Tuning a nanobody against the cyanobacterial Psb28 protein

The starting design is a nanobody modelled against the strands and neighbouring helices of the photosystem II reaction center protein Psb28.

Target sequence: MTARIQLAIGIDEEASDVKITRSKDGDTSVAVFFFESPNCMTGPNAATNEILGMYMIDEEGEIITRNVNAKFINGKSAGIEAIHKINGQYEWERFLRFMNRYAEANGMSLNKA

Starting nanobody: DVQLVESGGGVVQPGGSLRLSCVASGYTSSFYGVGWYRQAPGKEREKVAHIPNEDFVFYADSAKGRFTISRDESKNTVYLQMNSLRPEDTAAYYCRARRGYDAEAYWGQGTLVTVSS

Predicted structure:
Amino acid sequence: MTARIQLAIGIDEEASDVKITRSKDGDTSVAVFFFESPNCMTGPNAATNEILGMYMIDEEGEIITRNVNAKFINGKSAGIEAIHKINGQYEWERFLRFMNRYAEANGMSLNKA
Amino acid sequence: DVQLVESGGGVVQPGGSLRLSCVASGYTSSFYGVGWYRQAPGKEREKVAHIPNEDFVFYADSAKGRFTISRDESKNTVYLQMNSLRPEDTAAYYCRARRGYDAEAYWGQGTLVTVSS
Repeated sequence: MTARIQLAIGIDEEASDVKITRSKDGDTSVAVFFFESPNCMTGPNAATNEILGMYMIDEEGEIITRNVNAKFINGKSAGIEAIHKINGQYEWERFLRFMNRYAEANGMSLNKA
Repeated sequence: DVQLVESGGGVVQPGGSLRLSCVASGYTSSFYGVGWYRQAPGKEREKVAHIPNEDFVFYADSAKGRFTISRDESKNTVYLQMNSLRPEDTAAYYCRARRGYDAEAYWGQGTLVTVSS
């Protein structure tokens, strides 16, 4: 199964930006994804697909966050921000496995700095 | 507001190295990761490298093992060290960044890299 991200059911998305912040003690992390022109808002399925969250889908199942926020400039949608909180080592390792698979599916590689 | 200025491009022989710099002004703590993109003539712009945080980086498969992205917080600068350059790396290279609460990305004007024998 190819790793993918969806905001509306059945519509694959490519994140424009990702920011990952870890707490000093390493117990929590926050990943913020930004989608400049999400496919779910620009296709024939139109303007108001139900966006109930961000679904990170791979062969191990789904990682879901409901913390998704529309961004607006001059009253027009400018993108979607999704915030995923990661608690503990188990969730962190699962998230990293997803991110590696997602990167590969998009012709990219995730490396330790 | 945020301004990005790239530098370090030039003409180099295959196998050579270049270090690109992207100097940012107006950065705040609410900053999405920084990335490098490139666009060769007649091709679509493609992502080359991206820093989501200090622990991890993303590299395009074409750049992995040859390019290194890094950040110097004290100088508000992001670097792309390019080693083992090939003719297919010839492109305009662009720095891109986004603030956490801004909807639009900021782009530099680009710096030209030419790899030819």

Every structure and every effect on binding here is a computer prediction, not a measurement. Residues are numbered sequentially along each chain, without an antibody scheme, and substitutions are always in the binder.

The binder's CDR2 pairs its backbone with target Ile20, Ser109, Asn111 and Ala113, and lays Phe56 and Phe58 on a hydrophobic patch around target Leu110. CDR1 meets target Lys19, while Arg96 and Arg98 in CDR3 face target Asp17 and Glu36. Each candidate is compared with its parent, the best design so far.

What follows from lysine in place of Tyr32 and methionine in place of Arg98? The tyrosine covers target Asp17, Lys19, Val32 and Phe34, and the arginine forms salt bridges with target Asp17 and Glu36. The pair is predicted to diminish binding greatly, and no reliable complex emerges. Lost packing or lost charge pairing could be responsible.

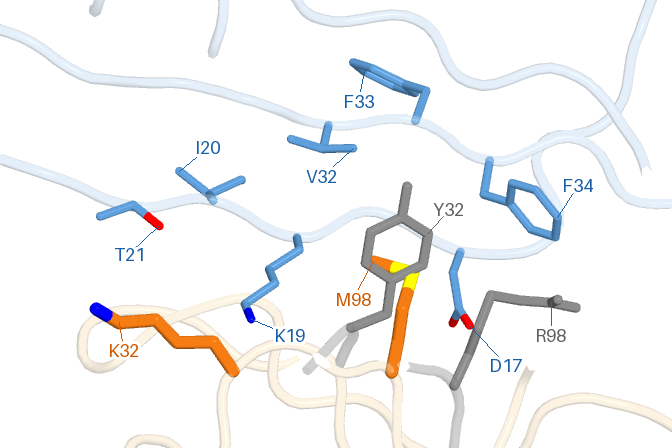
Lys32 and Met98 near target Asp17, Lys19 and Phe34, with old side chains gray, new ones orange and target residues blue. Here and below, any dashes link polar atoms that lie close in one sampled model; the text follows the consensus of the predictions, so the two can differ.

What about only glutamine in place of Arg98, beside the same two target acids? This too is predicted to diminish binding greatly, leaving the binder's placement uncertain. Glutamine is polar but neutral, which suggests that the site needs arginine's charge or reach.

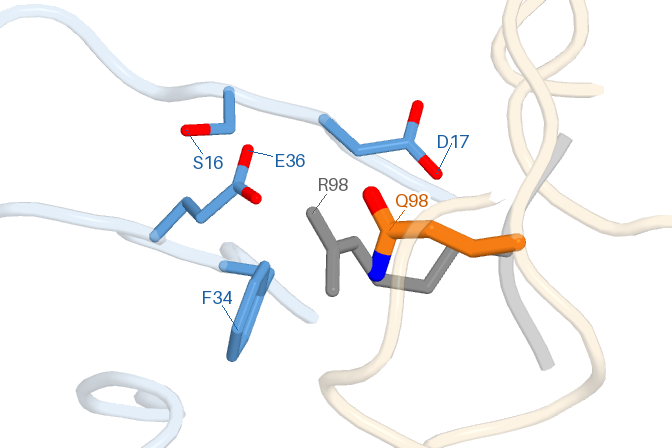
Glutamine in place of Arg98, with target Asp17, Phe34 and Glu36.

How does serine fare in place of Arg96, which pairs with those acids and hydrogen bonds to the backbone of target Ser16? It is predicted to diminish binding, with no dependable pose. Serine, short and uncharged, probably cannot replace the salt bridges.

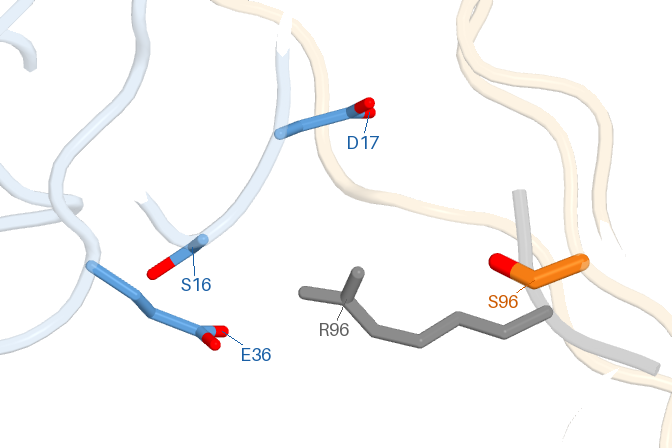
Serine in place of Arg96, with target Ser16, Asp17 and Glu36.

What does leucine do in place of Phe56, which rests on target Trp92, Leu96, Leu110 and Lys112? It is predicted to boost binding, and this candidate becomes the parent. Leucine keeps only the contacts with target Trp92 and Leu110. A smaller hydrophobic group may fit more easily, though the contacts alone do not explain the gain.

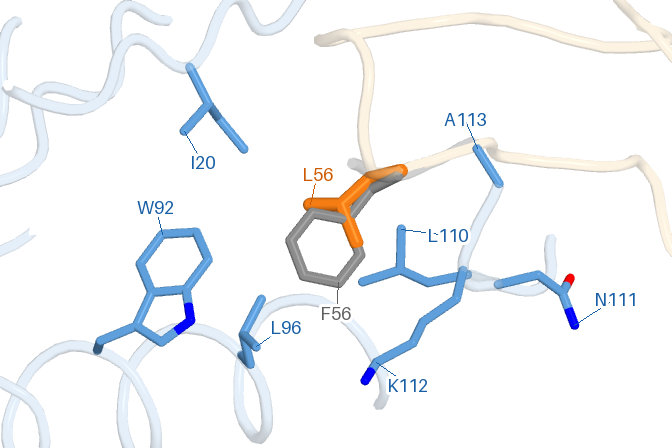
Leucine in place of Phe56, with target Trp92, Leu96 and Leu110.

What happens with leucine in place of Gly33, aspartate in place of Asn53, phenylalanine in place of Tyr59 and tyrosine in place of Arg96? The old residues respectively graze target Asp17, touch Ile20, pair with the Ser109 backbone and bridge to Asp17 and Glu36. The set is predicted to diminish binding sharply. The CDR2 contacts persist and Leu33 and Tyr96 both meet target Asp17, but the salt bridges from position 96 vanish, plausibly part of the cost.

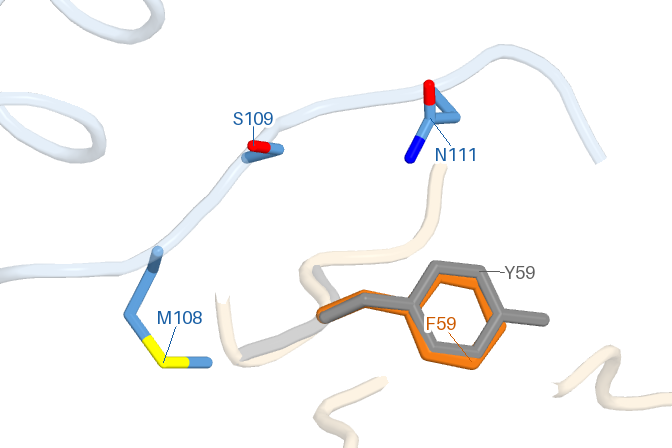
Phenylalanine in place of Tyr59, with target Met108, Ser109 and Asn111.

Does anything change with tryptophan in place of Tyr101, a CDR3 residue touching target Val32? Predicted binding stays about the same, so the parent stands. Tryptophan spreads over target Asp17, Val18, Lys19, Val32 and Phe34 and hydrogen bonds to Glu81. However, binder Asp102 now lies near that glutamate, and repulsion may cancel the benefit.

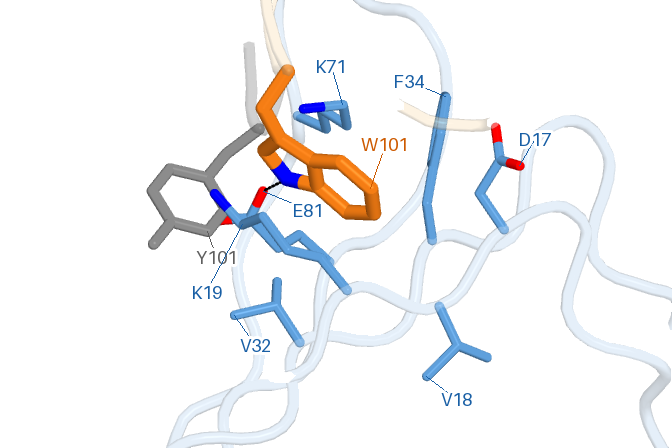
Tryptophan in place of Tyr101, with target Lys19, Val32, Phe34 and Glu81.

And tryptophan in place of Arg98, which pairs with the target acids and leans on target Phe34? This is predicted to diminish binding greatly. The ring lies against target Asp17 without a salt bridge, so bulk seems a poor replacement for charge.

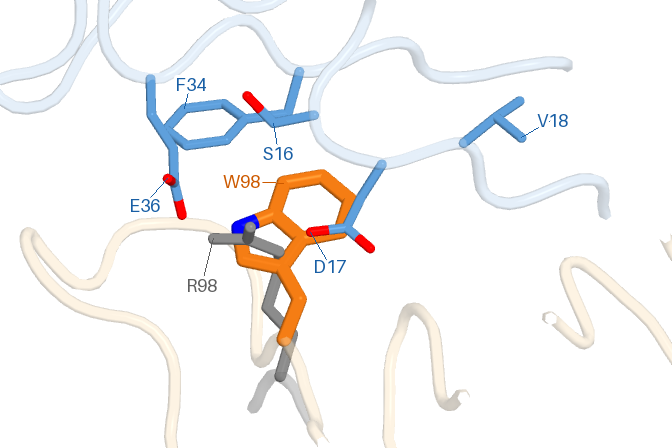
Tryptophan in place of Arg98, with target Asp17, Phe34 and Glu36.

What comes of glutamate in place of Arg98, at the target acids, with histidine in place of Tyr101, at target Val32? The candidate is predicted to diminish binding severely and finds no trustworthy pose. An acid facing acids is the likely problem, although histidine's share is unknown.

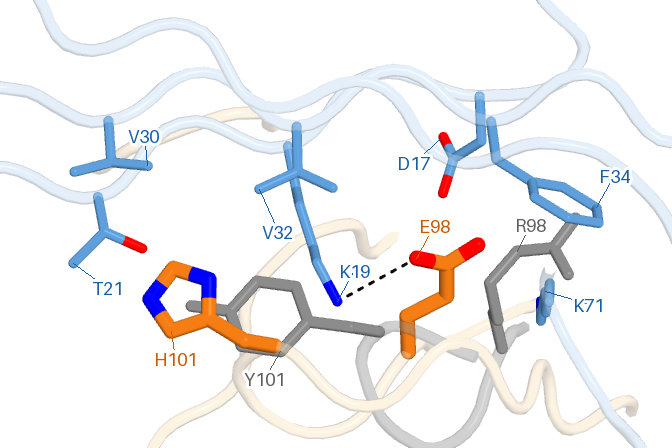
The substitutions to Glu98 and His101, with target Asp17, Val32 and Phe34.

How does leucine do in place of Val57, whose backbone pairs with target Asn111? It is predicted to leave binding essentially unchanged and is not kept. The backbone bond survives, and an added contact with target Ala113 apparently counts for little.

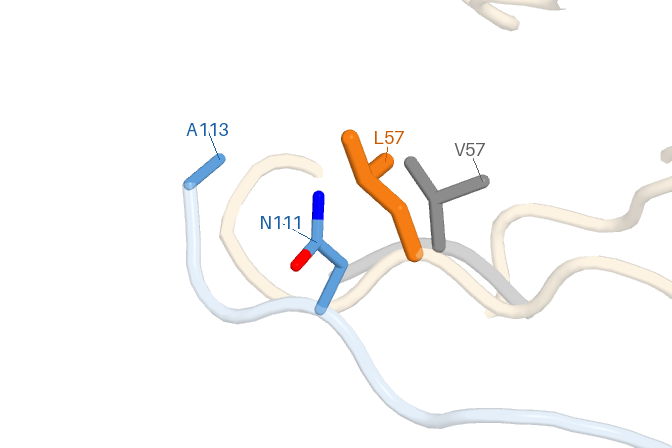
Leucine in place of Val57, with target Asn111 and Ala113.

What is the effect of phenylalanine in place of Asp55, the backbone partner of target Ala113? It is predicted to diminish binding. The backbone bond remains, so the contacts offer no clear explanation.

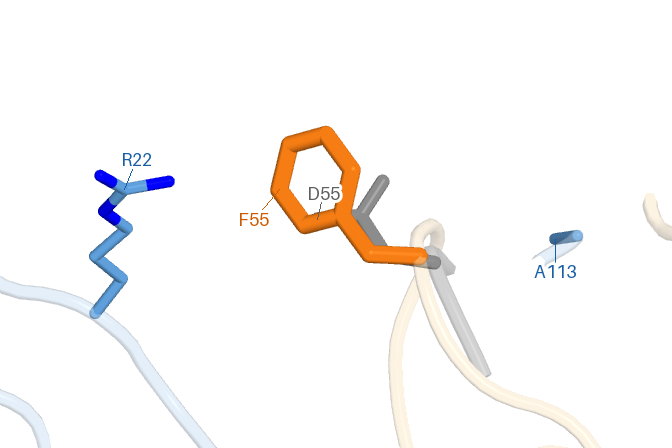
Phenylalanine in place of Asp55, with target Arg22 and Ala113.

What about histidine in place of Phe58, which sits on target Met99, Ala103 and Leu110, plus phenylalanine in place of Tyr101, beside target Val32? Together they are predicted to diminish binding greatly, with no settled arrangement of the chains. A more polar ring may suit the hydrophobic patch badly, but neither substitution is tested alone.

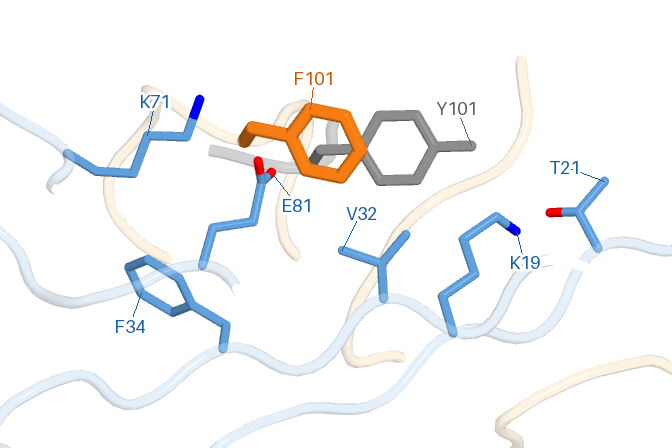
Phenylalanine in place of Tyr101, with target Lys19, Val32 and Phe34.

What does threonine bring in place of Val57, which meets target Asn111 through its backbone? It is predicted to boost binding and is carried forward. Threonine keeps that pairing and adds hydrogen bonds to the same asparagine. It resembles valine in shape but carries a hydroxyl, which probably suits this polar neighbour.

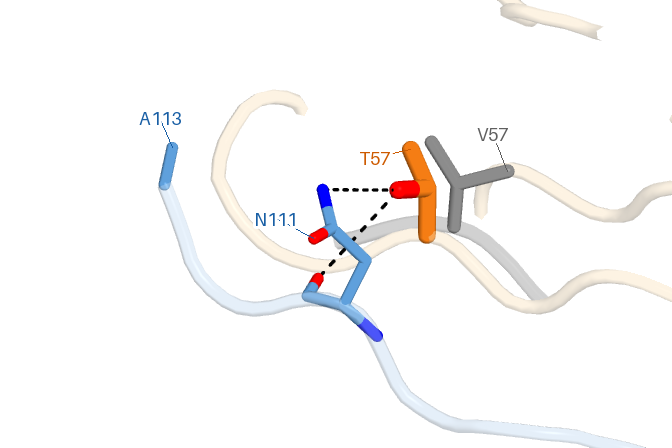
Threonine in place of Val57, with target Asn111 and Ala113.

How does leucine fare in place of Pro52, which nestles against target Val18 and Ile20? Predicted binding is about level, and proline stays. Leucine makes the same contacts, while elsewhere binder Thr57 loses its extra hydrogen bonds and framework residues gain contacts, changes that may offset one another.

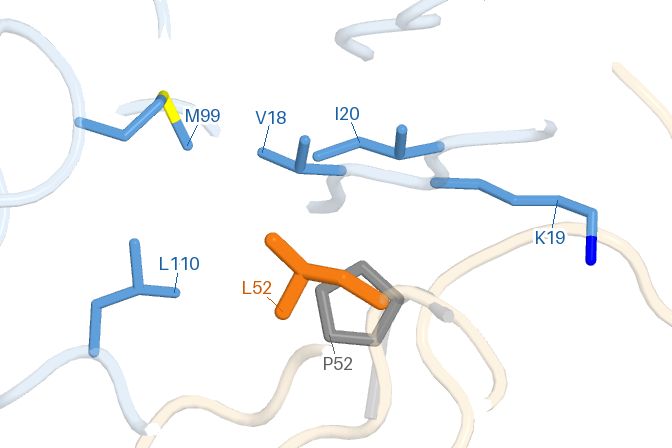
Leucine in place of Pro52, with target Val18 and Ile20.

What results from glycine in place of Tyr101, now without a steady partner, and proline in place of Glu104, which touches target Ile73? The pair is predicted to boost binding and gives the next parent. Both new residues only brush the target around Ile73, while binder Tyr32 gains contact with target Val18 and Phe33. Direct contacts explain little, so a change in the shape CDR3 prefers may be at work.

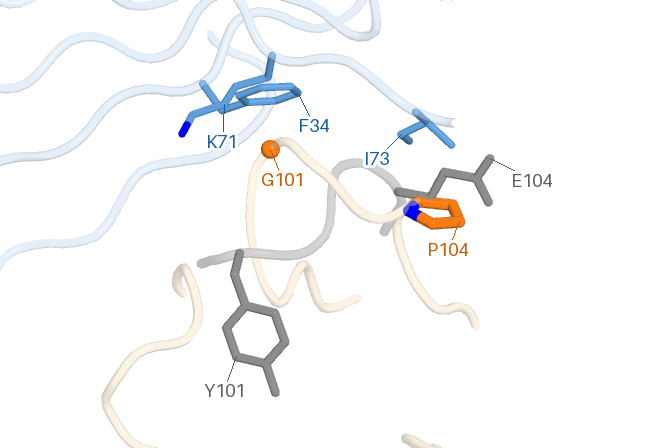
The substitutions to Gly101 and Pro104 near target Phe34, Lys71 and Ile73, with the old binder overlaid on the new pose.

What happens with serine in place of Tyr32, leucine in place of both Pro52 and Phe58, and aspartate in place of Gly100? The tyrosine lies broadly across the target's strands, the proline touches target Val18 and Ile20, the phenylalanine sits on the hydrophobic patch, and the glycine has no lasting contact. The combination is predicted to boost binding, and all four are kept. Ser32 touches target Lys19, Leu52 holds target Val18 and Ile20, Leu58 meets target Met108 and Leu110, and Asp100 forms a salt bridge with target Lys19. That charge pair is an attractive explanation, but the credit belongs to the group.

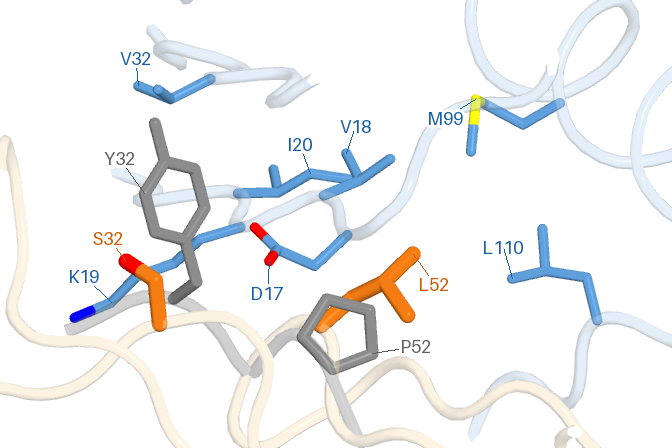
The substitutions to Ser32 and Leu52, with target Val18, Lys19 and Ile20.

What of glutamine in place of Ser32, valine in place of Leu56, threonine in place of Tyr59 and tryptophan in place of Gly101? The old residues contact, in order, target Lys19, the hydrophobic patch, Ser109 with Asn111, and Lys71. The set is predicted to diminish binding greatly. Trp101 makes broad contact, but Val56 reaches only target Leu110, and binder Asp100 loses its salt bridge as Gln32 bonds to target Lys19. Either loss could outweigh the added surface.

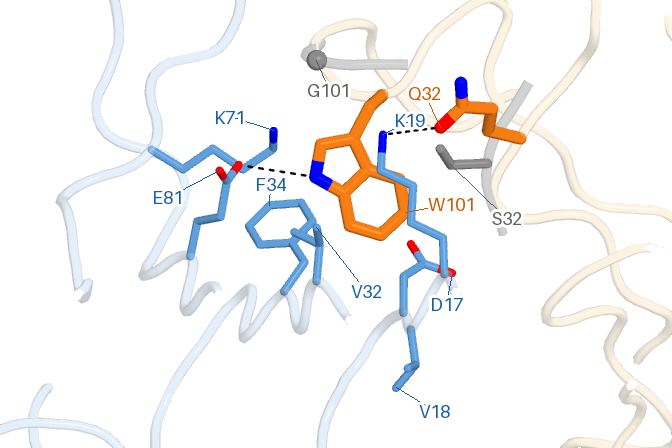
The substitutions to Trp101 and Gln32 near target Lys19, Phe34 and Glu81, with the old binder overlaid on the new pose.

How does arginine do in place of Leu58, which lies against target Met108 and Leu110? It is predicted to diminish binding steeply, and no credible complex forms. Burying a charge against these nonpolar side chains is probably costly.

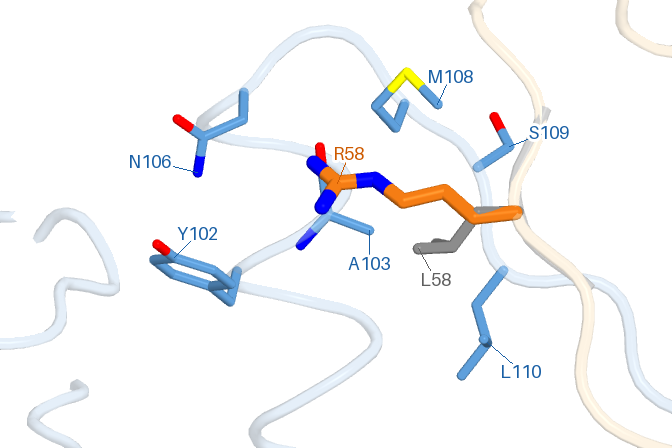
Arginine in place of Leu58, overlaid on the parent's pose, with target Ala103, Met108 and Leu110.

What follows from methionine in place of Phe31, leucine in place of Tyr59, serine in place of Arg96 and leucine in place of Ala103? The old residues engage, in order, target Lys19, Ser109 with Asn111, the two acids, and Ile73. This candidate is predicted to diminish binding. Leu103 finds target Phe34, Lys71, Ala78 and Gly79, but Met31 and Ser96 make no stable contact. Serine's earlier result at position 96 makes it a likely contributor.

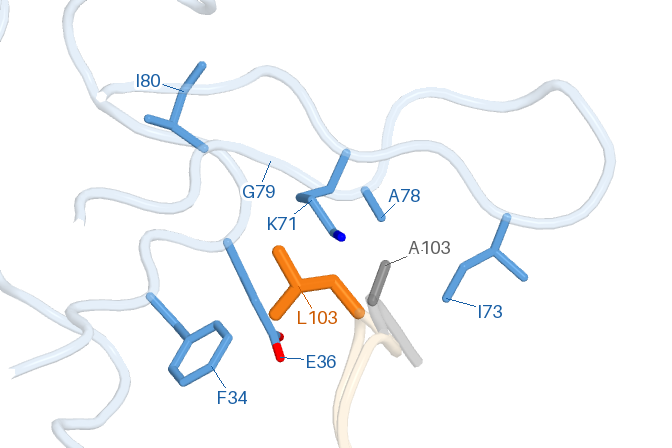
Leucine in place of binder Ala103, with target Phe34, Lys71 and Ala78.

What about asparagine in place of Ser32, methionine in place of Leu52, glycine in place of Tyr59 and asparagine in place of Arg96? Their target partners in the parent are Lys19, Val18 with Ile20, Ser109 with Asn111, and the two acids. The set is predicted to diminish binding. Asn32 and Met52 preserve their contacts, Gly59 keeps only the backbone bond, and Asn96 disengages. The missing salt bridges are again a plausible cause, though not an isolated one.

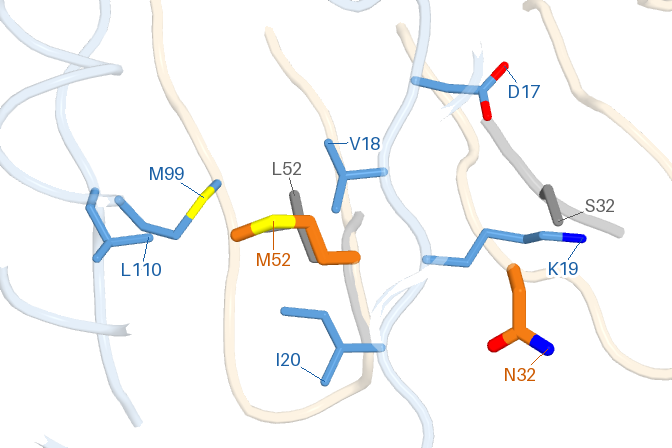
The substitutions to Met52 and Asn32, with target Val18, Lys19 and Ile20.

The best design overall carries Ser32, Leu52, Leu56, Thr57, Leu58, Asp100, Gly101 and Pro104. Its interface is modelled with confidence, and it is predicted to bind far better than the start.

Final nanobody: DVQLVESGGGVVQPGGSLRLSCVASGYTSSFSGVGWYRQAPGKEREKVAHILNEDLTLYADSAKGRFTISRDESKNTVYLQMNSLRPEDTAAYYCRARRDGDAPAYWGQGTLVTVSS

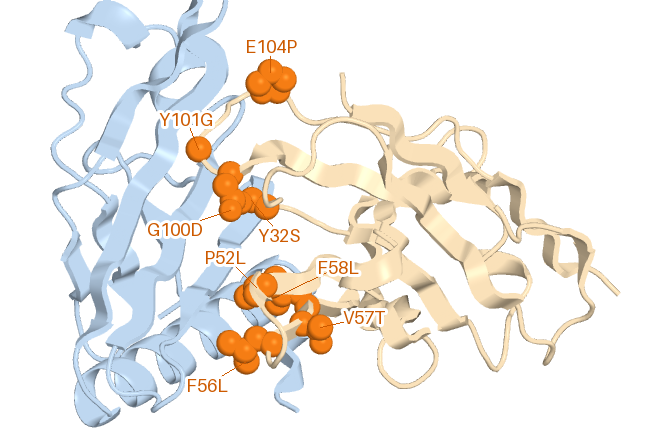
The whole final complex, with the target pale blue, the binder pale orange and side chains that differ from the start as orange spheres.

Against this target, the predictions favor complementary charge in CDR3. Binder positions 96 and 98 want arginine facing the acidic site formed by target Asp17 and Glu36, and every candidate that replaces either fares worse. Aspartate at 100 opposite target Lys19, serine at 32, glycine at 101 and proline at 104 are favored too, though only as parts of combinations.

In CDR2, the predictions favor backbone pairing with target Ile20 and the strand around Ser109 and Asn111, supported by hydrophobic side chains at binder positions 56 and 58. Leucine is preferred to phenylalanine at 56, either serves at 58, and threonine suits position 57 between them. Position 52 accepts proline or leucine against target Val18 and Ile20. The things to avoid are neutral or acidic replacements for the arginines, a charged or possibly just polar residue at 58, phenylalanine at 55, and the assumption that a bigger side chain with more contacts will improve predicted binding.